Engineer: The target is an Activator of Hsp90 ATPase homologue 1/2-like C-terminal domain-containing protein from unclassified Thermoplasmatales, possibly just one domain of it. The binder is a 64-residue minibinder.

Target sequence: MKSTLKKGVTIKKRPEAVWKALTDPAMTKRWIMGLEVSSEWVAGGPITRKGFKDGNEIIHKGTIRSAEVLKTLQFTDFGMELGLYDTPENYTRITYNLSFNGSGTMLSVVEDHFNGNEKRYKDAEAFWEAVLSELKRTVES

Starting design: MKKTAQELLKEFLEKMKKQGKKLTKNEFAKEFFEYLENNPDYDPKKTSFSWSEFDEEDLEELLQ

The predicted pose of the binder on its target:
Amino acid sequence: MKSTLKKGVTIKKRPEAVWKALTDPAMTKRWIMGLEVSSEWVAGGPITRKGFKDGNEIIHKGTIRSAEVLKTLQFTDFGMELGLYDTPENYTRITYNLSFNGSGTMLSVVEDHFNGNEKRYKDAEAFWEAVLSELKRTVES
Amino acid sequence: MKKTAQELLKEFLEKMKKQGKKLTKNEFAKEFFEYLENNPDYDPKKTSFSWSEFDEEDLEELLQ
Repeated sequence: MKSTLKKGVTIKKRPEAVWKALTDPAMTKRWIMGLEVSSEWVAGGPITRKGFKDGNEIIHKGTIRSAEVLKTLQFTDFGMELGLYDTPENYTRITYNLSFNGSGTMLSVVEDHFNGNEKRYKDAEAFWEAVLSELKRTVES
Repeated sequence: MKKTAQELLKEFLEKMKKQGKKLTKNEFAKEFFEYLENNPDYDPKKTSFSWSEFDEEDLEELLQ
């Protein structure tokens, strides 16, 4: 089983527009299935992602590992709905990297630390597949 | 007939391999970006792609 998920999307906008889509709660609601992402975006600080699906509250939480404006954003992630104990082993790590090539931005998403949880890996793979195209469309509109 | 970003990534990698072409990471990112965004068959609904399914051997043949 693969232990690291690596996905990308090309976006015909500058890194500033992509960064806003990753960090502005109003923007994140548009592409992350209605989830509002909130953080002060500083290392060691919290990040939350909250919303509703089918009348049930969805809450994800974690800690910012690093934030380098317009370049990289790394945080840990744990979903309250996963049915797992809230312990370090059950947090994945999500890394965004932005690369500007003069014409647009390539966004790379890496998620790892699935701790052998195949279902969580496959759910994450489907999740990123669904939302990264929405991110591109949202930023480019 | 529309092609997904994943299908276009596979096509791009095969083309580079057949040409014996080796690129830096930056060159790859720029050339692949242009291959996708200038492709009239590119499906605007299926625009994400994955590196997870590609063999590291194949990638090493193409990158410096």

How does the binder sit?

Analyst: Every structure and binding outcome here is computed, not measured. The binder's short strand runs alongside a target strand, with Phe49 and Trp51 making backbone hydrogen bonds to target Gly8 and Lys6. Just before them, binder Thr47 and Ser48 reach a target helix around Ser133.

The binder's second helix covers the neighbouring surface. Its Ala29 and Phe32 rest against target Met106, and its Phe33 lies between the target's Thr10 to Lys12 and Ser103 to Thr105 stretches. Binder Glu37 hydrogen-bonds to target Thr10 and forms a salt bridge with target Lys136.

Engineer: What does Ala29Leu do to the binder?

Analyst: It is expected to reduce affinity sharply. Alanine's methyl group sits against target Met106, and with leucine there is no reliable pose. The branched side chain may fit poorly there, though no contacts are available to confirm that.

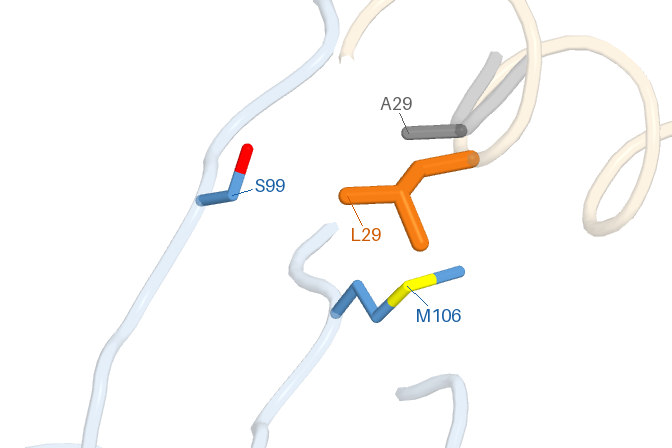
Ala29Leu near target Ser99 and Met106, with the old side chain gray, the new one orange and target residues blue. The close-ups each come from a single predicted structure, whose polar contacts are dashed; the text goes by what most predictions agree on, which may be fewer bonds.

Engineer: And Phe49Leu?

Analyst: A large drop in affinity is expected. Binder Phe49 pairs its backbone with target Gly8 and contacts Gly8, Val9 and Met106, while the mutant has no dependable placement. Glycine leaves room on a strand's face, which a flat ring probably covers better than leucine.

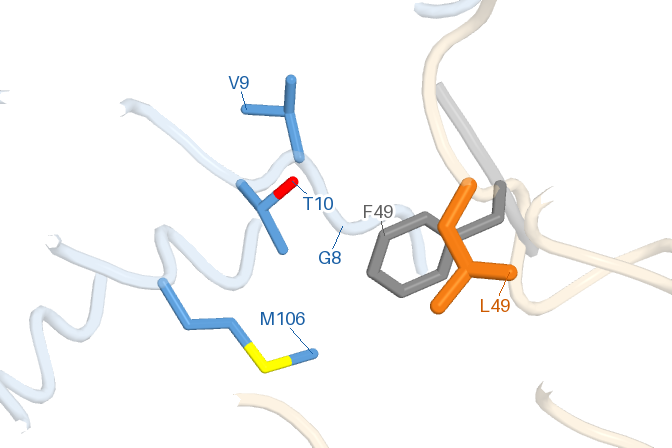
Phe49Leu with target Gly8, Val9, Thr10 and Met106.

Engineer: How does Phe33Asn fare?

Analyst: It is expected to reduce affinity greatly. The binder's ring spans target Thr10, Ile11, Lys12, Ser103, Gly104 and Thr105. Asparagine, smaller and polar, probably cannot cover that patch, and the complex becomes uncertain.

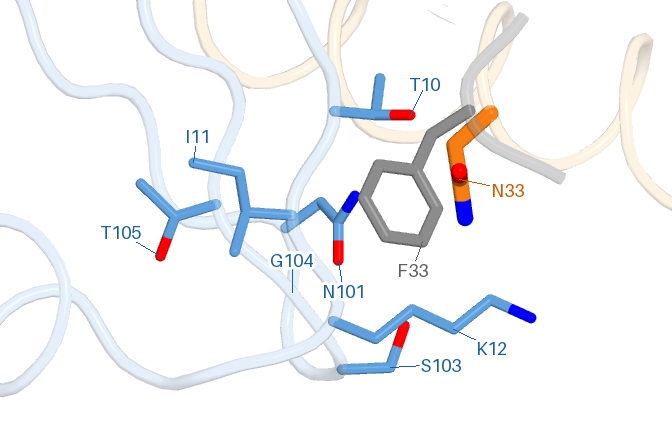
Phe33Asn amid target Thr10 to Lys12, Asn101 and Ser103 to Thr105.

Engineer: What about Leu36Ala+Tyr42Gln+Phe49Leu?

Analyst: Expected affinity falls steeply, and no convincing pose emerges. In the starting design, binder Leu36 leans on target Thr10, and Tyr42, in a loop, only grazes target Thr10 and Lys136. Phe49Leu is severely unfavorable alone, so this says little about its companions.

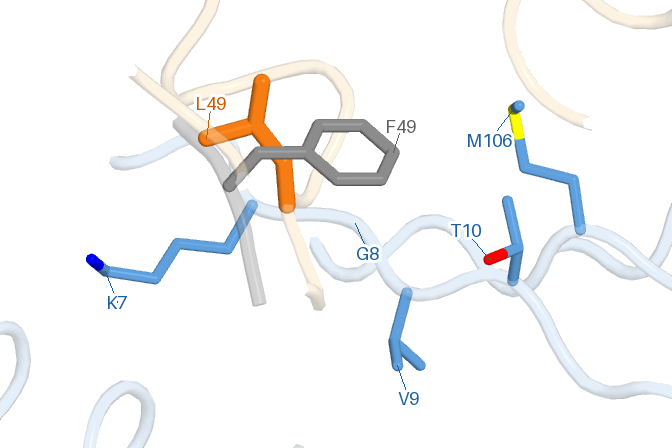
Phe49Leu beside target Lys7 to Thr10 and Met106.

Engineer: What happens with Lys25Asp?

Analyst: This substitution is expected to enhance affinity, and the mutant becomes the current lead. Neither residue at this position in the binder's second helix touches the target consistently, and binder Ser52 loses its hydrogen bond to target Lys6, so the contacts don't explain the gain. A negative charge might simply suit the lysine-rich start of the target better.

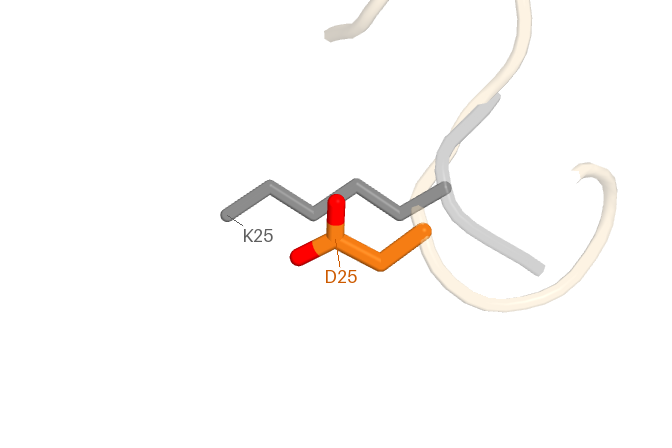
Lys25Asp, with no target residue close enough to draw.

Engineer: With Asp25 in place, what does Phe33His do?

Analyst: It is expected to reduce affinity severely. Of the broad patch under phenylalanine, histidine keeps only target Thr10 and Gly104. Binder Leu36 and Glu37 also lose hold of target Thr10. Together with asparagine, this suggests the position needs a large nonpolar surface, which a smaller, polar ring cannot supply.

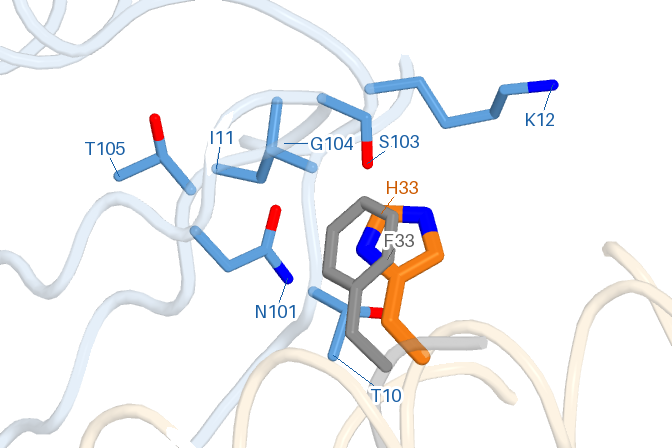
Phe33His with target Thr10 to Lys12, Asn101 and Ser103 to Thr105.

Engineer: And Lys22Arg+Thr47Ser+Ser48Thr?

Analyst: Expected affinity stays about the same, so the current lead stands. Binder position 22 makes no lasting contact either way. Ser47 stays against target Lys136 but lacks threonine's hydrogen bonds to target Ser133. Thr48, with an extra methyl group, extends its contact from target Leu132 to Val9 and Ser133. The losses and gains may cancel.

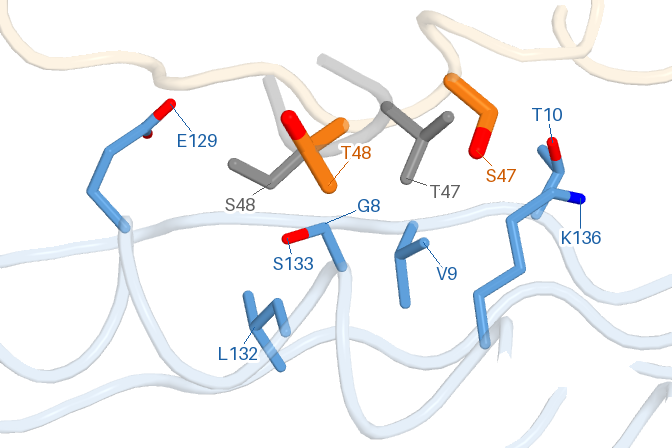
Thr47Ser+Ser48Thr near target Val9, Leu132, Ser133 and Lys136.

Engineer: How about Ser48Asn?

Analyst: It is expected to reduce affinity. Asparagine keeps serine's contact with target Leu132 and adds hydrogen bonds to target Ser133 and the Glu129 backbone. Elsewhere, though, binder Glu37 loses target Thr10, and Phe33 loses target Ser103. Accommodating the longer side chain may cost more than the new bonds return.

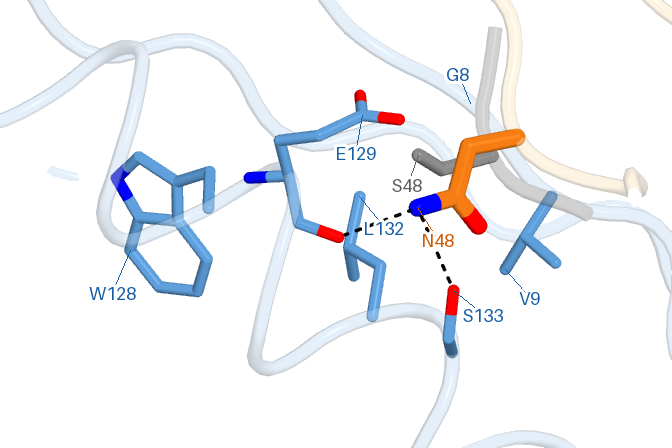
Ser48Asn near target Val9, Glu129, Leu132 and Ser133.

Engineer: What comes of Glu34Lys+Glu37Ala+Phe49Tyr?

Analyst: That mutant is expected to reduce affinity heavily, and its placement is unreliable. Binder Glu34 only brushes target Ser103, but alanine removes the carboxylate that links Glu37 to target Thr10 and Lys136. Tyrosine adds a hydroxyl to the ring lying by target Gly8 and Met106. Either change could hurt, and their effects cannot be separated.

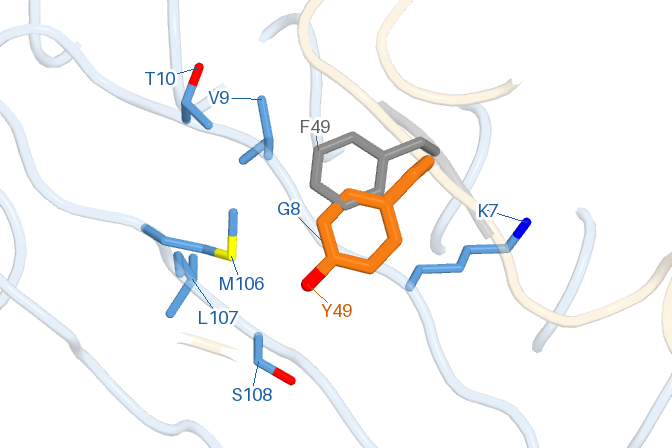
Phe49Tyr beside target Lys7 to Thr10 and Met106 to Ser108.

Engineer: And Ala29Leu+Glu34Arg+Glu37Arg?

Analyst: Affinity is expected to fall, and the pose shifts. Binder Leu29 still touches target Met106, while Arg34 has no regular partner. Arg37 gives up glutamate's contacts with target Thr10, Lys12 and Lys136 and hydrogen-bonds to the target's Asn101 backbone instead. Those lysines plausibly repel arginine, but Ala29Leu is unfavorable in the starting design and may contribute too.

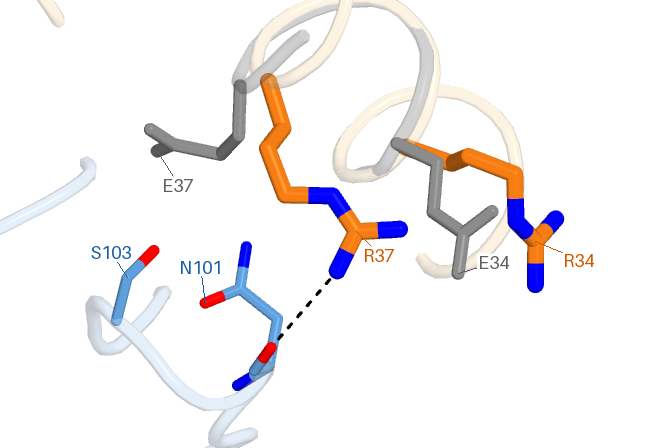
Glu34Arg+Glu37Arg with target Asn101 and Ser103, the earlier binder overlaid on the new pose.

Engineer: What does Thr47Ala do?

Analyst: It is expected to enhance affinity, so the current lead now carries Lys25Asp+Thr47Ala. This binder loop residue loses its side-chain hydrogen bond to target Ser133, but keeps the backbone one and sits against both Ser133 and Lys136. Binder Lys45 gains a backbone hydrogen bond to target Ser133, and Ser48 gains contact with target Glu129. A lone methyl group probably lets the loop settle more snugly against the target helix.

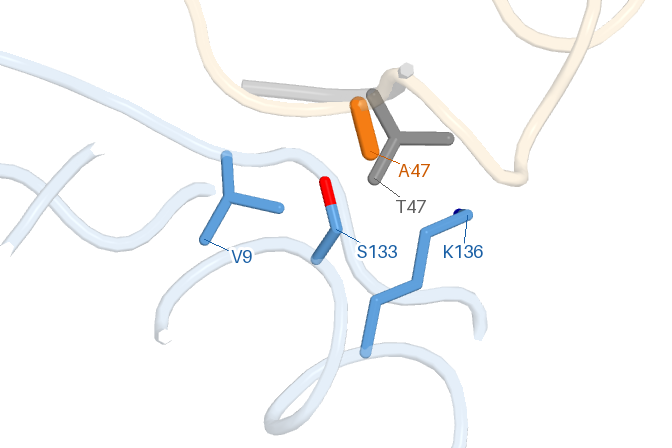
Thr47Ala with target Val9, Ser133 and Lys136.

Engineer: How does Trp51Asp compare with that lead?

Analyst: It is expected to reduce affinity drastically, leaving no trustworthy pose. Binder Trp51 pairs its backbone with target Lys6 and also lies against that residue. Aspartate offers a complementary charge, but probably cannot replace a ring's cover over the lysine's hydrocarbon stem. It also tends to favor strand geometry less.

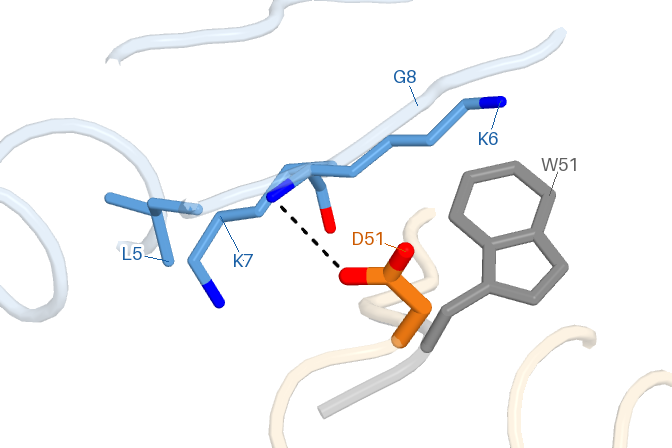
Trp51Asp beside target Leu5, Lys6, Lys7 and Gly8.

Engineer: And Glu37Pro?

Analyst: A major loss of affinity is expected, with the binder's position left uncertain. Proline cannot reproduce glutamate's hydrogen bond to target Thr10 or its salt bridge to target Lys136. Lacking a backbone amide hydrogen, it may also disturb the binder's second helix.

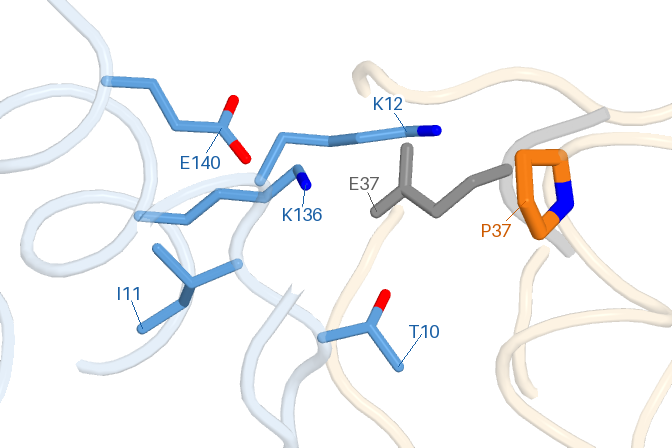
Glu37Pro near target Thr10, Lys12, Lys136 and Glu140.

Engineer: What about Glu56Asp?

Analyst: Affinity is expected to be essentially unchanged, and the current lead keeps Glu56. In the binder's third helix, glutamate just skims target Lys2, whereas aspartate forms a salt bridge with it. An ion pair at the target's chain end probably adds little, because water competes for both charges.

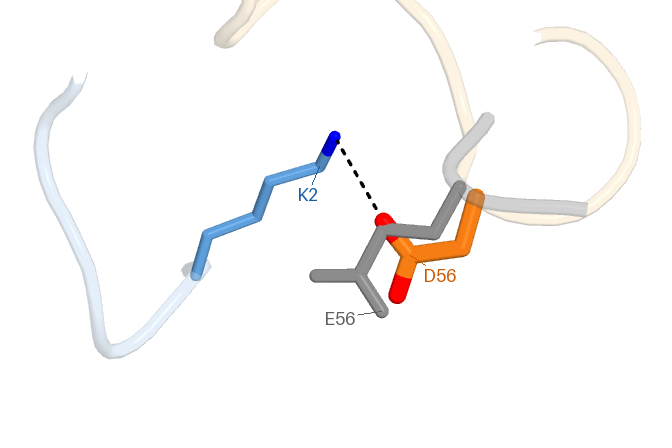
Glu56Asp with target Lys2.

Engineer: How does Leu36Ser fare?

Analyst: It is expected to leave affinity roughly where it is, so Leu36 stays. Leucine rests against target Thr10, and serine hardly reaches it. That contact appears dispensable, unlike the broad one made by binder Phe33 a helical turn away.

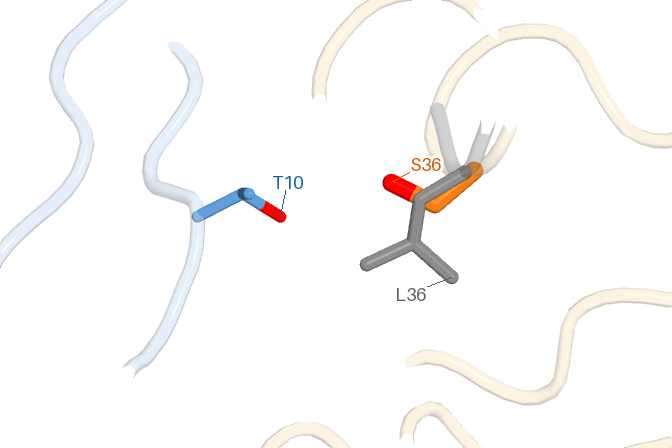
Leu36Ser with target Thr10.

Engineer: And Ala29Gln?

Analyst: It is expected to reduce affinity by a wide margin. Glutamine keeps the contact with target Met106, reaches target Ser99 and hydrogen-bonds to target Ser108. Binder Asp25 and Tyr42 gain polar contacts too. However, binder Phe28, Lys30 and Phe33 lose target Met106, Asn101 and Ile11, respectively. The longer side chain may unseat the helix, but the contacts alone don't account for so large a drop.

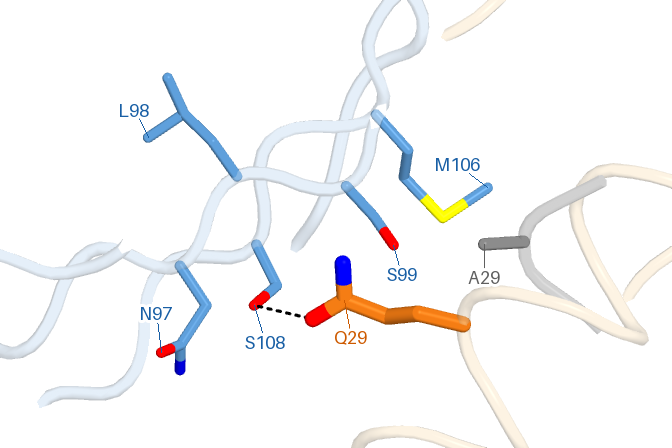
Ala29Gln near target Asn97, Ser99, Met106 and Ser108.

Engineer: What does Ala29Leu+Ala47Asp+Ser48Ile give?

Analyst: Much lower affinity is expected. Binder Leu29 touches target Ser108 instead of Met106, and Phe28 and Phe32 lose Met106 as well. Asp47 lacks alanine's backbone hydrogen bond to target Ser133 and only skirts the surface. Ile48 adds contact with target Val9 and Ser133 but cannot make serine's hydrogen bond to target Glu129. Weaker packing around Met106 and a looser loop are both plausible causes.

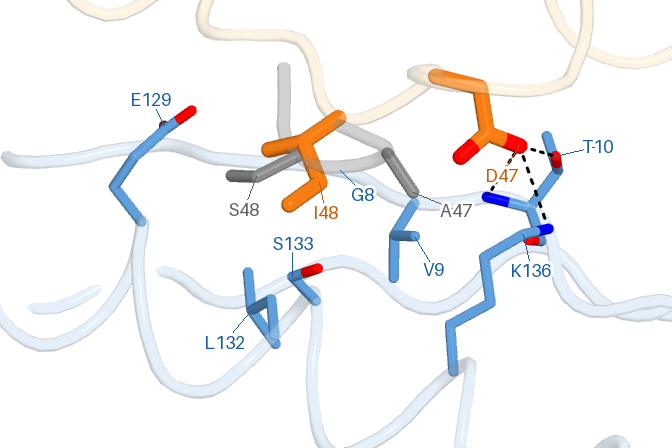
Ala47Asp+Ser48Ile near target Val9, Glu129, Leu132, Ser133 and Lys136.

Engineer: How about Glu37Thr?

Analyst: This substitution is expected to reduce affinity steeply. Threonine makes no sustained contact, so the links to target Thr10, Lys12 and Lys136 disappear. Binder Ala47 also loses packing against target Ser133, and Ser48 loses its bond to target Glu129. Glutamate's reach and charge seem worth having among these lysines, even with target Glu140 nearby.

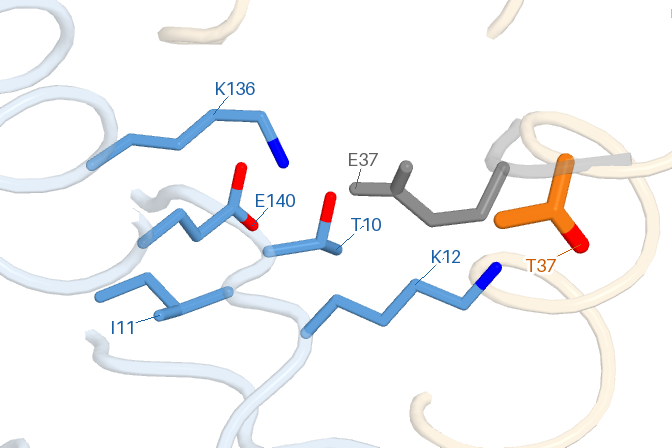
Glu37Thr near target Thr10, Lys12, Lys136 and Glu140.

Engineer: And Ala29Asp+Ser48Thr+Trp51Phe?

Analyst: Together they are expected to enhance affinity, making this mutant the current lead. Binder Asp29 keeps target Met106 and adds a salt bridge to target Lys6 and a hydrogen bond to target Ser108. Thr48 trades serine's bond to target Glu129 for packing against target Val9 and Ser133, retaining Leu132. Phe51 preserves tryptophan's backbone pairing and contact with target Lys6.

The pose shifts, with binder Phe33 leaving target Ile11 and gaining Ser99 and Met106. Aspartate's charge may repay a displacement that leucine and glutamine cannot, but no mutant isolates any of these substitutions.

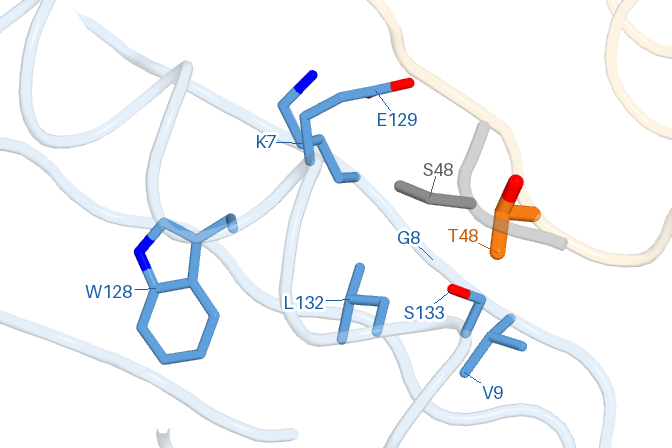
Ser48Thr near target Val9, Glu129, Leu132 and Ser133.

Engineer: Which design comes out best overall?

Analyst: That one, carrying Lys25Asp+Ala29Asp+Thr47Ala+Ser48Thr+Trp51Phe. It is expected to enhance affinity greatly over the starting design, and its interface is predicted with confidence.

Final design: MKKTAQELLKEFLEKMKKQGKKLTDNEFDKEFFEYLENNPDYDPKKATFSFSEFDEEDLEELLQ

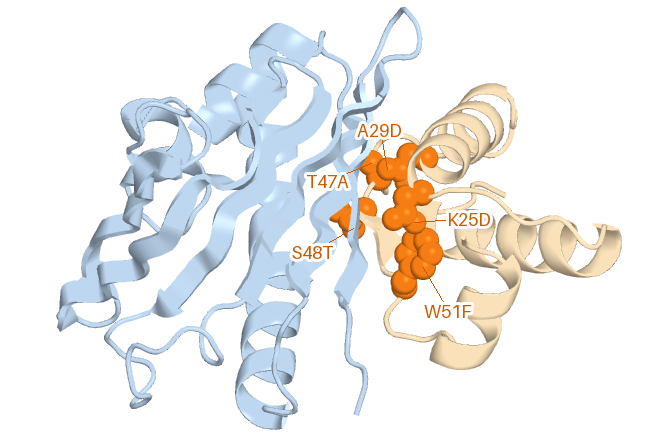
The final complex, with the target pale blue, the binder pale orange and side chains that differ from the start as orange spheres.

Engineer: So what does this target want from a binder?

Analyst: The predictions favor backbone pairing along its strand, with binder Ala47, Phe49 and Phe51 bonded to target Thr10, Gly8 and Lys6. Binder position 49 does best with phenylalanine, and 51 with an aromatic ring. Next to the target helix, they favor alanine at binder position 47 and a compact serine or threonine at 48.

On the binder's second helix, they favor Phe33 spread across the target's Thr10 and Gly104 patch, and Glu37 within reach of a target lysine, Lys12 in the final pose. Aspartate is favored at 25, for unclear reasons. Position 29 accommodates alanine or, with the accompanying substitutions, an aspartate paired with target Lys6. Binder positions 36 and 56 appear more forgiving.

The predictions argue against leucine or glutamine at binder position 29, smaller polar residues at 33, losing glutamate at 37, asparagine at 48, leucine at 49 and aspartate at 51. They also discourage adding a hydrogen bond or salt bridge without checking what the rest of the interface gives up.